The target was a DUF4286 domain-containing protein from Bacteroidota.

Target sequence: MNKPGTNEANSSRDEEVAIIYNLTVKVDPFIADRWLQWLLEEHAPEIVKTGCFTDFKVVRLLEVDDSEGPTFAIQYHAASKADYNRYNEIYAADMRKKSFDKWGDRFLAFRSVMQVVK

Starting nanobody, numbered sequentially along the chain: QVQLVESGGGSVQAGGSLRLSCAASGTLSNIDAMGWFRQAPGKEREGVAALNTINGKTYYADSVKGRFTVSLDNAKNTVYLQMNSLKPEDTALYYCAASDLEFGARLIPELYNYWGQGTQVTVSA

Folding the sequences together gives this model.
């Protein structure tokens, strides 16, 4: 009983590895509304415009300690690891600099690079 | 993996100066903060000085402002702590630390996930 040939591995490999680049961000309560407006209107769209991601989703975390500000998760969807790697190599530092220059120490972000499983 | 190696510690009389160095190696592209912490015998580890590696902004504990300066040499991947006007209260084991969290270089030890072995600073009265 023969298995199909080797050609199919090359054409479907990138399609099988979707990536979510996730930032979990706690934001100083005194800037949270302005930060969210900036994120939705300027920053996240600019990140998607690099061509490395297809879209983004923003959610607010519930049932967490909000005493020092709300927590959001921003999820950028990349079609492949190669797309994420290109973002990380070419654009990521500049985008982080924009965040630090505008907001300073008024936010804290944890980065996760996740492979879509289902 | 990030490795941090401190050097430059030693003994000095009060009023003197020392310069600590922290050579960083490994995967540094995601390190957004580096800093110095210290621990005196019988005390909790405390933040001394830190910098944001992306925009160069610096932060200092009140107890060292005006006396200590943190700086980064990107070409050598080395962070320095220039310590002037040293006091006996500055005696401690000094640690270099780095973080891959995205934040504005806070002086909170729990936000740092890479640590050096420490270098001893002893200031005699």

All structures and binding effects described here were predicted by computation, and none was measured in a laboratory.

The first round introduced D32R/E102Y, and predicted binding was far weaker. The nanobody's D32, in CDR1, had formed salt bridges with target R96 and R111, while its E102, in CDR3, had also paired with R111. The variant could not be placed reliably on the target. Removing both acids and adding a positive charge beside these arginines was a likely cause, although the two effects could not be separated.

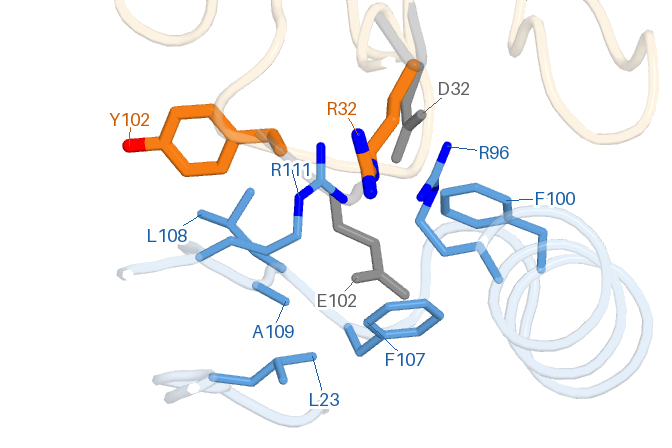
D32R/E102Y laid onto the earlier design's pose near target R96, F100 and R111, with old side chains in gray, new ones in orange and target residues in blue. Only one of the repeated predictions is pictured each time, with dashes for its possible hydrogen bonds; the text counts only contacts that most of the models share.

E102R alone also brought a large predicted loss. Besides its salt bridge, the glutamate had rested against target R96, F100, F107 and A109 and made a backbone-to-backbone hydrogen bond with A109. No dependable complex emerged with arginine, whose positive charge was probably unwelcome between target R96 and R111.

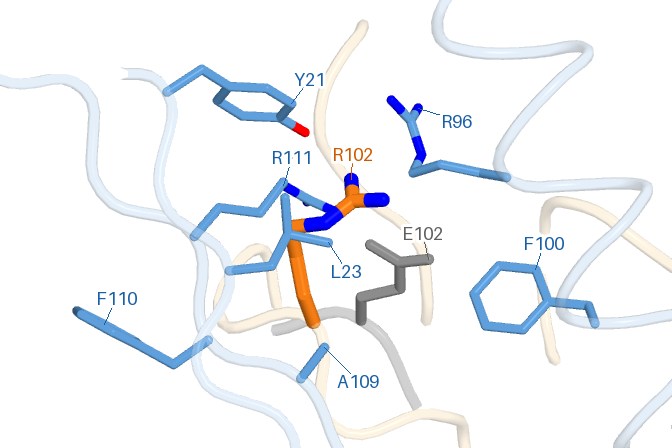
E102R laid onto the earlier design's pose, with target R96, F100, A109 and R111.

With S29A/N30S/D32N, all in CDR1, computed binding went down. Binder S29 had only grazed target R96, and N30 had made a backbone hydrogen bond to target R111. The variant's position was uncertain. Asparagine resembles aspartate in shape but cannot form salt bridges, making D32N a plausible but unproven cause.

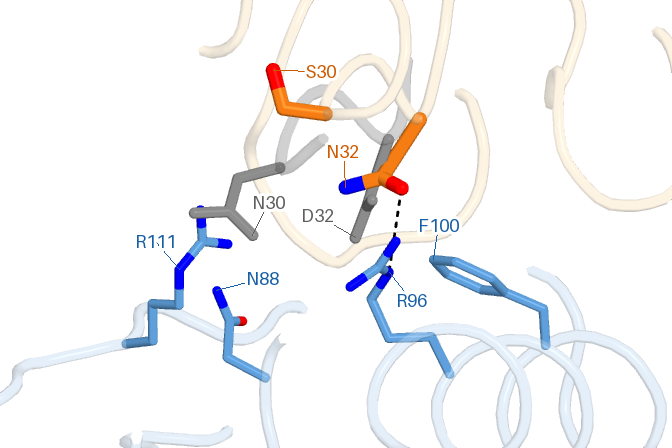
D32N and N30S near target N88, R96, F100 and R111.

The fourth round, N30S/A105G, gave stronger predicted binding and became the working design. Serine preserved the backbone hydrogen bond to target R111. In CDR3, A105 had made no lasting contact, and the glycine just brushed target D105. Elsewhere, binder G104 gained a backbone hydrogen bond to D105, I54 reached target R96, and E102 traded contact with target F107 for packing against R111. Glycine's flexibility may have let the loop settle, but neither replacement was tested alone.

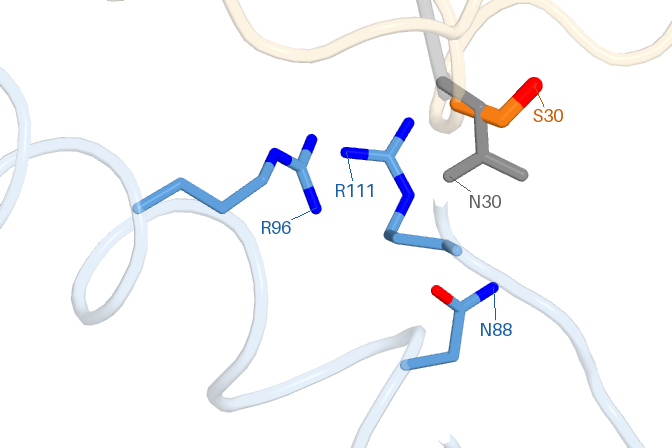
N30S with target N88, R96 and R111.

Computed binding fell sharply with D32W/L101I/G105R. These replacements removed the salt bridges of binder D32, changed the shape of a leucine lying against target L108 and F110, and put a long side chain at the flexible position 105. No trustworthy complex remained to show which mattered most.

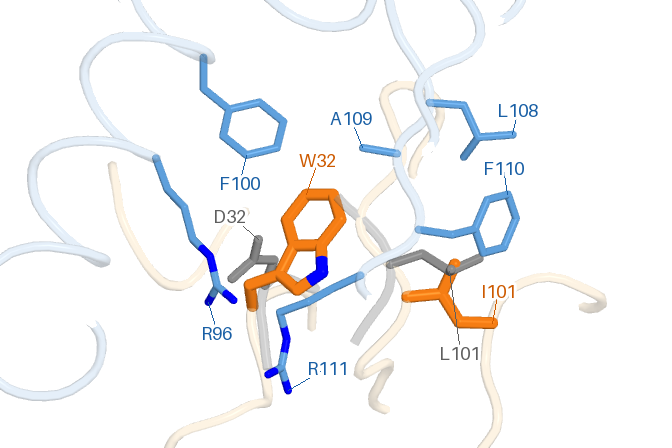
D32W and L101I near target R96, F100, L108, F110 and R111.

F103W, in CDR3, produced a predicted loss. Tryptophan leaned on target L108 as phenylalanine had, but other contacts disappeared: binder I54 with target R96, the packing of E102 against target R111, and the hydrogen bond from binder G104 to target D105. The larger ring apparently disturbed its surroundings without finding new partners.

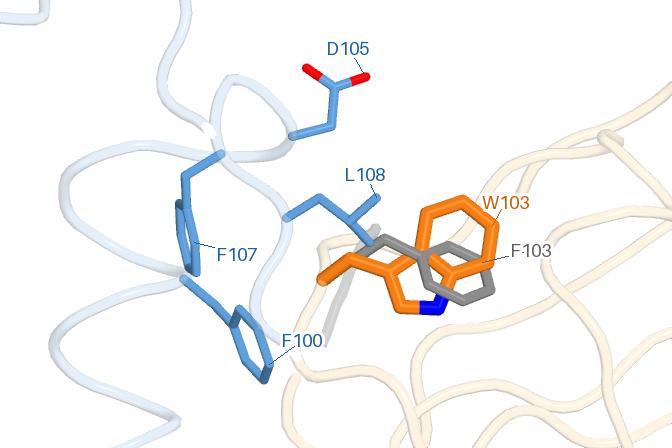
F103W beside target F100, D105, F107 and L108.

At the next position, G104R made predicted binding much weaker. The glycine's backbone had been hydrogen-bonded to target D105, and with arginine the nanobody had no reliable placement. Although arginine can pair with aspartate, there may have been too little room for it where the loop approached the target so closely.

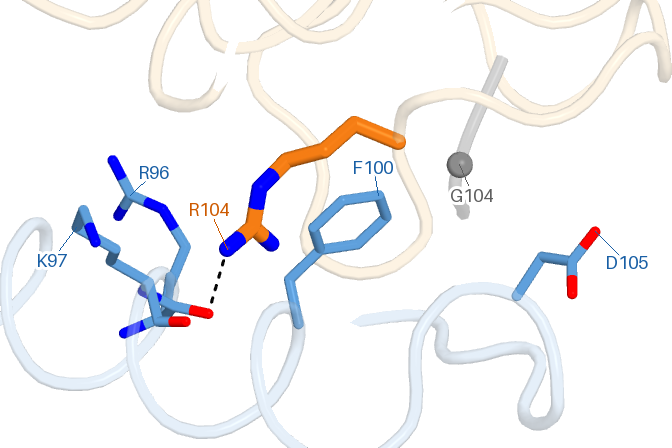
G104R near target R96, K97, F100 and D105.

In the eighth round, D32M sent computed binding down. Methionine still touched target R96, but it lost the contact with F100 and the salt bridges to R96 and R111. This single replacement supported what the earlier combinations had suggested: binder position 32 seemed to need a negative charge, for which hydrophobic contact was a poor substitute.

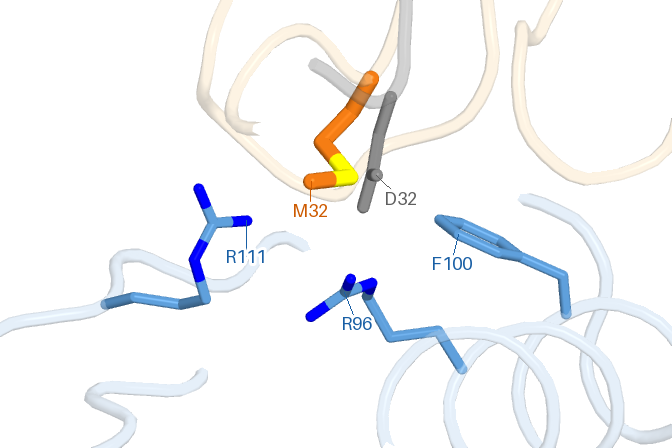
D32M with target R96, F100 and R111.

F103Q yielded a predicted gain and was carried into the working design. Glutamine kept the contact with target L108, while binder G104 lost its hydrogen bond to target D105 and binder R106 lost its packing and salt bridge there. These contacts did not explain the gain. Taken with F103W, the result suggested that a slimmer, more polar side chain suited this position better than an aromatic ring.

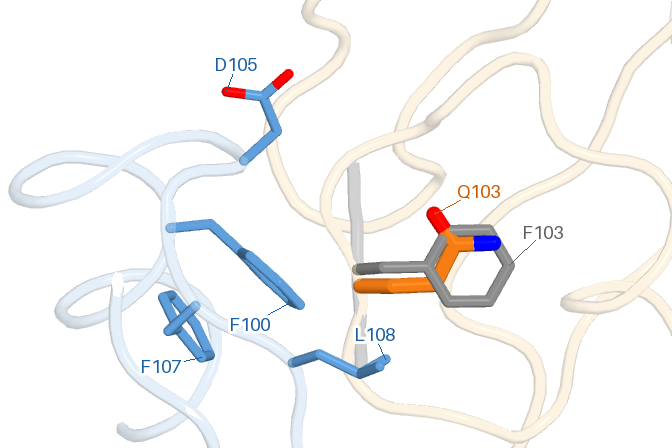
F103Q beside target F100, D105, F107 and L108.

S29T/E102M left predicted binding essentially unchanged and was not kept. Threonine retained the backbone hydrogen bond that binder S29 by then made to target R96. Methionine gave up glutamate's salt bridge and packing with target R111, but it kept the backbone bond to A109 and added contact with F100 and F107. Hydrophobic packing against those rings may have offset the lost charge pair.

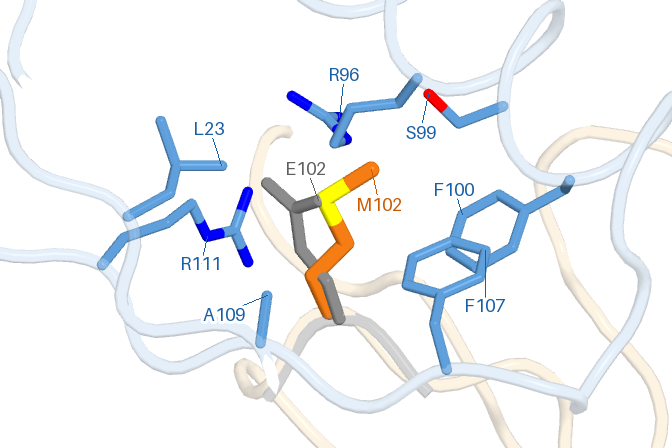
E102M among target L23, R96, F100, F107, A109 and R111.

With S29T/S30N/E102M, computed binding went up, and all three replacements entered the working design. Binder T29 and M102 made the same contacts as in the preceding round. The only difference from that variant was the restored N30, which lay against target R111 in addition to making the backbone hydrogen bond. Asparagine therefore appeared better than serine in this background, even though serine had been part of an earlier gain.

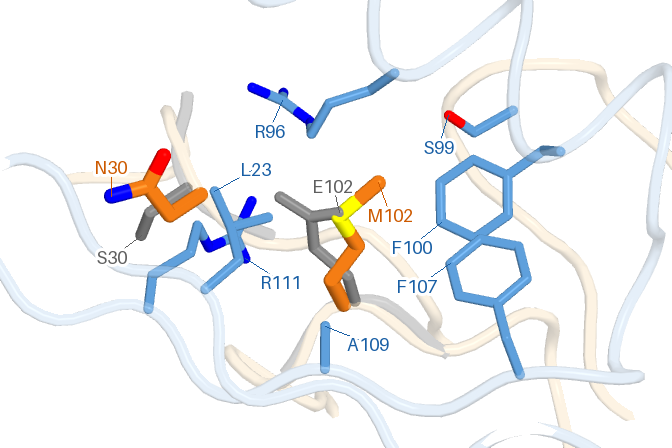
E102M and S30N, with target R96, F100, F107, A109 and R111.

The twelfth round, M102G, caused a large predicted loss. Glycine made only glancing contact with target F100, A109 and R111, and the backbone bond to A109 vanished. The surrounding interface rearranged: binder D32 lost target F100 and its salt bridge to R111, and N30 exchanged its bond to R111 for one to target N88. New hydrogen bonds from binder L101 to target R111 and from binder R106 to target F107 did not compensate. Position 102 evidently needed a side chain that filled the space, as glutamate and methionine did, without arginine's positive charge.

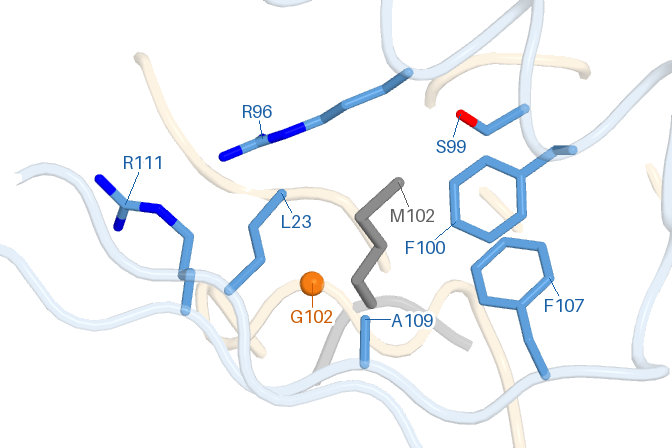
M102G among target L23, R96, F100, F107, A109 and R111.

Predicted binding was far weaker after N52D, in CDR2. The asparagine had rested against target F100, and the aspartate variant could not be positioned with confidence. Because the two side chains are nearly the same size, the likely cost was burying a charge beside an aromatic ring or losing the amide's hydrogen-bond donor.

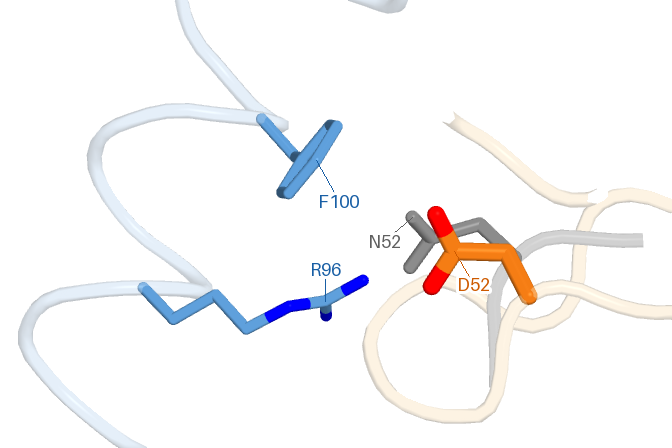
N52D near target R96 and F100.

N30Y made no appreciable difference to computed binding, so asparagine stayed. Tyrosine lay against target N88, R96 and R111 and formed a hydrogen bond to N88, but the backbone bond to R111 was lost. The broader contact may simply have balanced that loss.

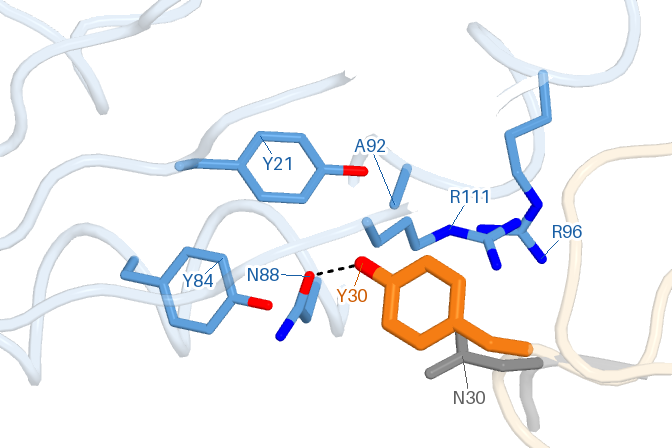
N30Y with target N88, R96 and R111.

With N52I, computed binding dropped steeply. Isoleucine still contacted target F100, while binder I54 gained contact with target A93 and M102 with target R111, so the contacts offered no explanation. Since both a charged and a hydrophobic residue fared badly at position 52, asparagine's neutral amide may have been important, perhaps for the shape of CDR2.

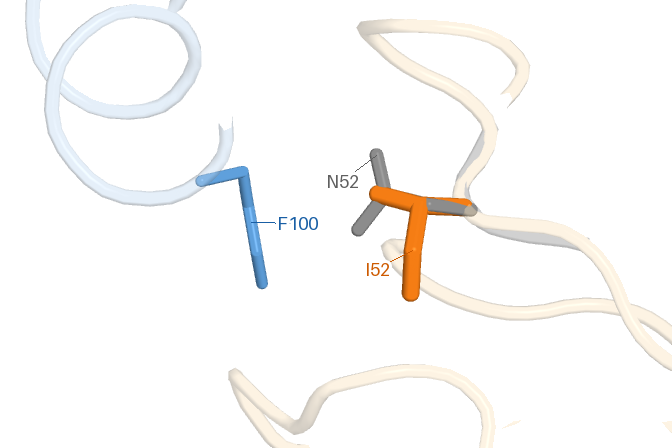
N52I beside target F100.

G104A made predicted binding stronger and joined the working design. The binder's glycine had only skimmed target F100, G104 and D105, whereas alanine sat against F100 and D105. Its methyl group probably filled a small gap that could not accommodate arginine, and it may also have steadied the loop.

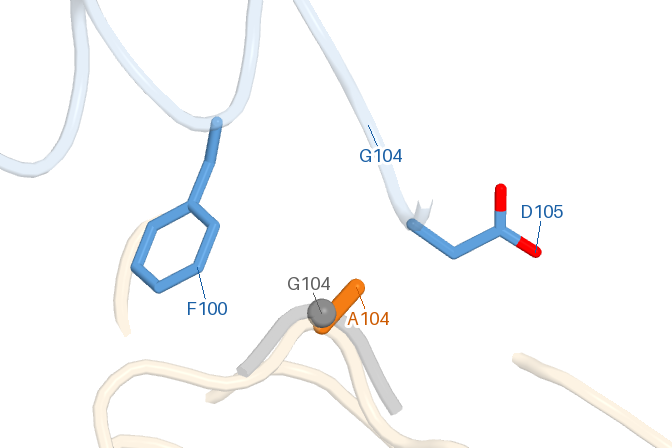
G104A with target F100, G104 and D105.

N30S/I54E/R106F gave a large predicted loss, with no reliable model of the complex. Binder N30 had contacted target R111, I54 in CDR2 had nestled against target R96, K97 and F100, and R106 in CDR3 had hydrogen-bonded to the backbone of target D105. Glutamate might seem suited to the basic residues, but isoleucine had probably been using their hydrocarbon stems and the F100 ring. Phenylalanine also lacked arginine's hydrogen-bond donors. The individual effects remained unresolved.

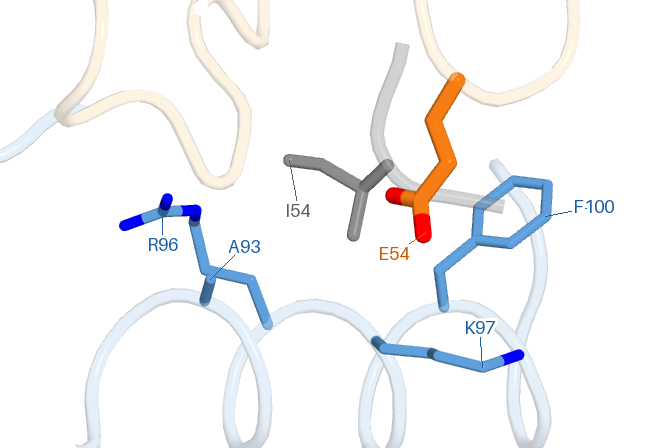
I54E near target A93, R96, K97 and F100.

The best design overall was the one from the sixteenth round, carrying S29T/E102M/F103Q/G104A/A105G relative to the start. Its predicted binding was far stronger than that of the starting nanobody, and its interface was modelled with confidence.

Final nanobody: QVQLVESGGGSVQAGGSLRLSCAASGTLTNIDAMGWFRQAPGKEREGVAALNTINGKTYYADSVKGRFTVSLDNAKNTVYLQMNSLKPEDTALYYCAASDLMQAGRLIPELYNYWGQGTQVTVSA

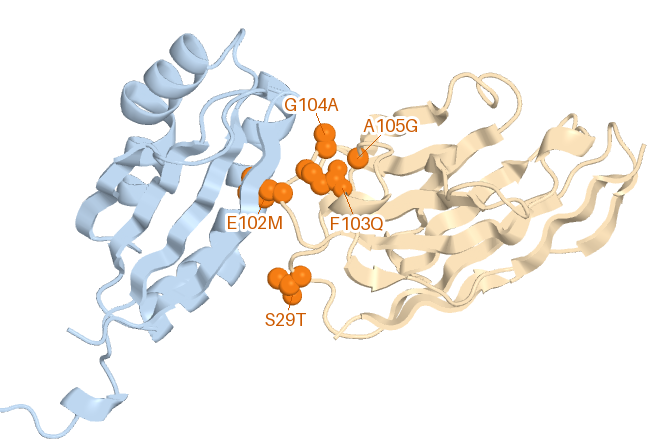
The whole final complex, with the target in pale blue, the binder in pale orange and the side chains that differ from the start as orange spheres.

The predictions favored a binder that met both the charge of target R96 and R111 and the hydrophobic surface around target F100. Binder position 32 did best with aspartate, which bridged the arginines. Position 102 called for a substantial, unbranched side chain, either methionine against target F100 and F107 or glutamate paired with R111, with its backbone bonded to target A109. The small A104, the neutral N52 and the hydrophobic I54 completed the enclosure of F100, and glutamine was preferred to aromatic rings at position 103, beside target L108.

Position 30 accepted asparagine or tyrosine, and glycine at 105 was retained without being tested alone. Further support came from binder T29 at target R96, N55 at target K97 and D101, D100 at target R111, L101 at target F110 and R106 at target D105, although no round isolated their contributions. The predictions argued against removing the acid at binder position 32, placing arginine at 102 or 104, emptying 102, enlarging the ring at 103, or exchanging N52 for an acidic or branched hydrophobic residue.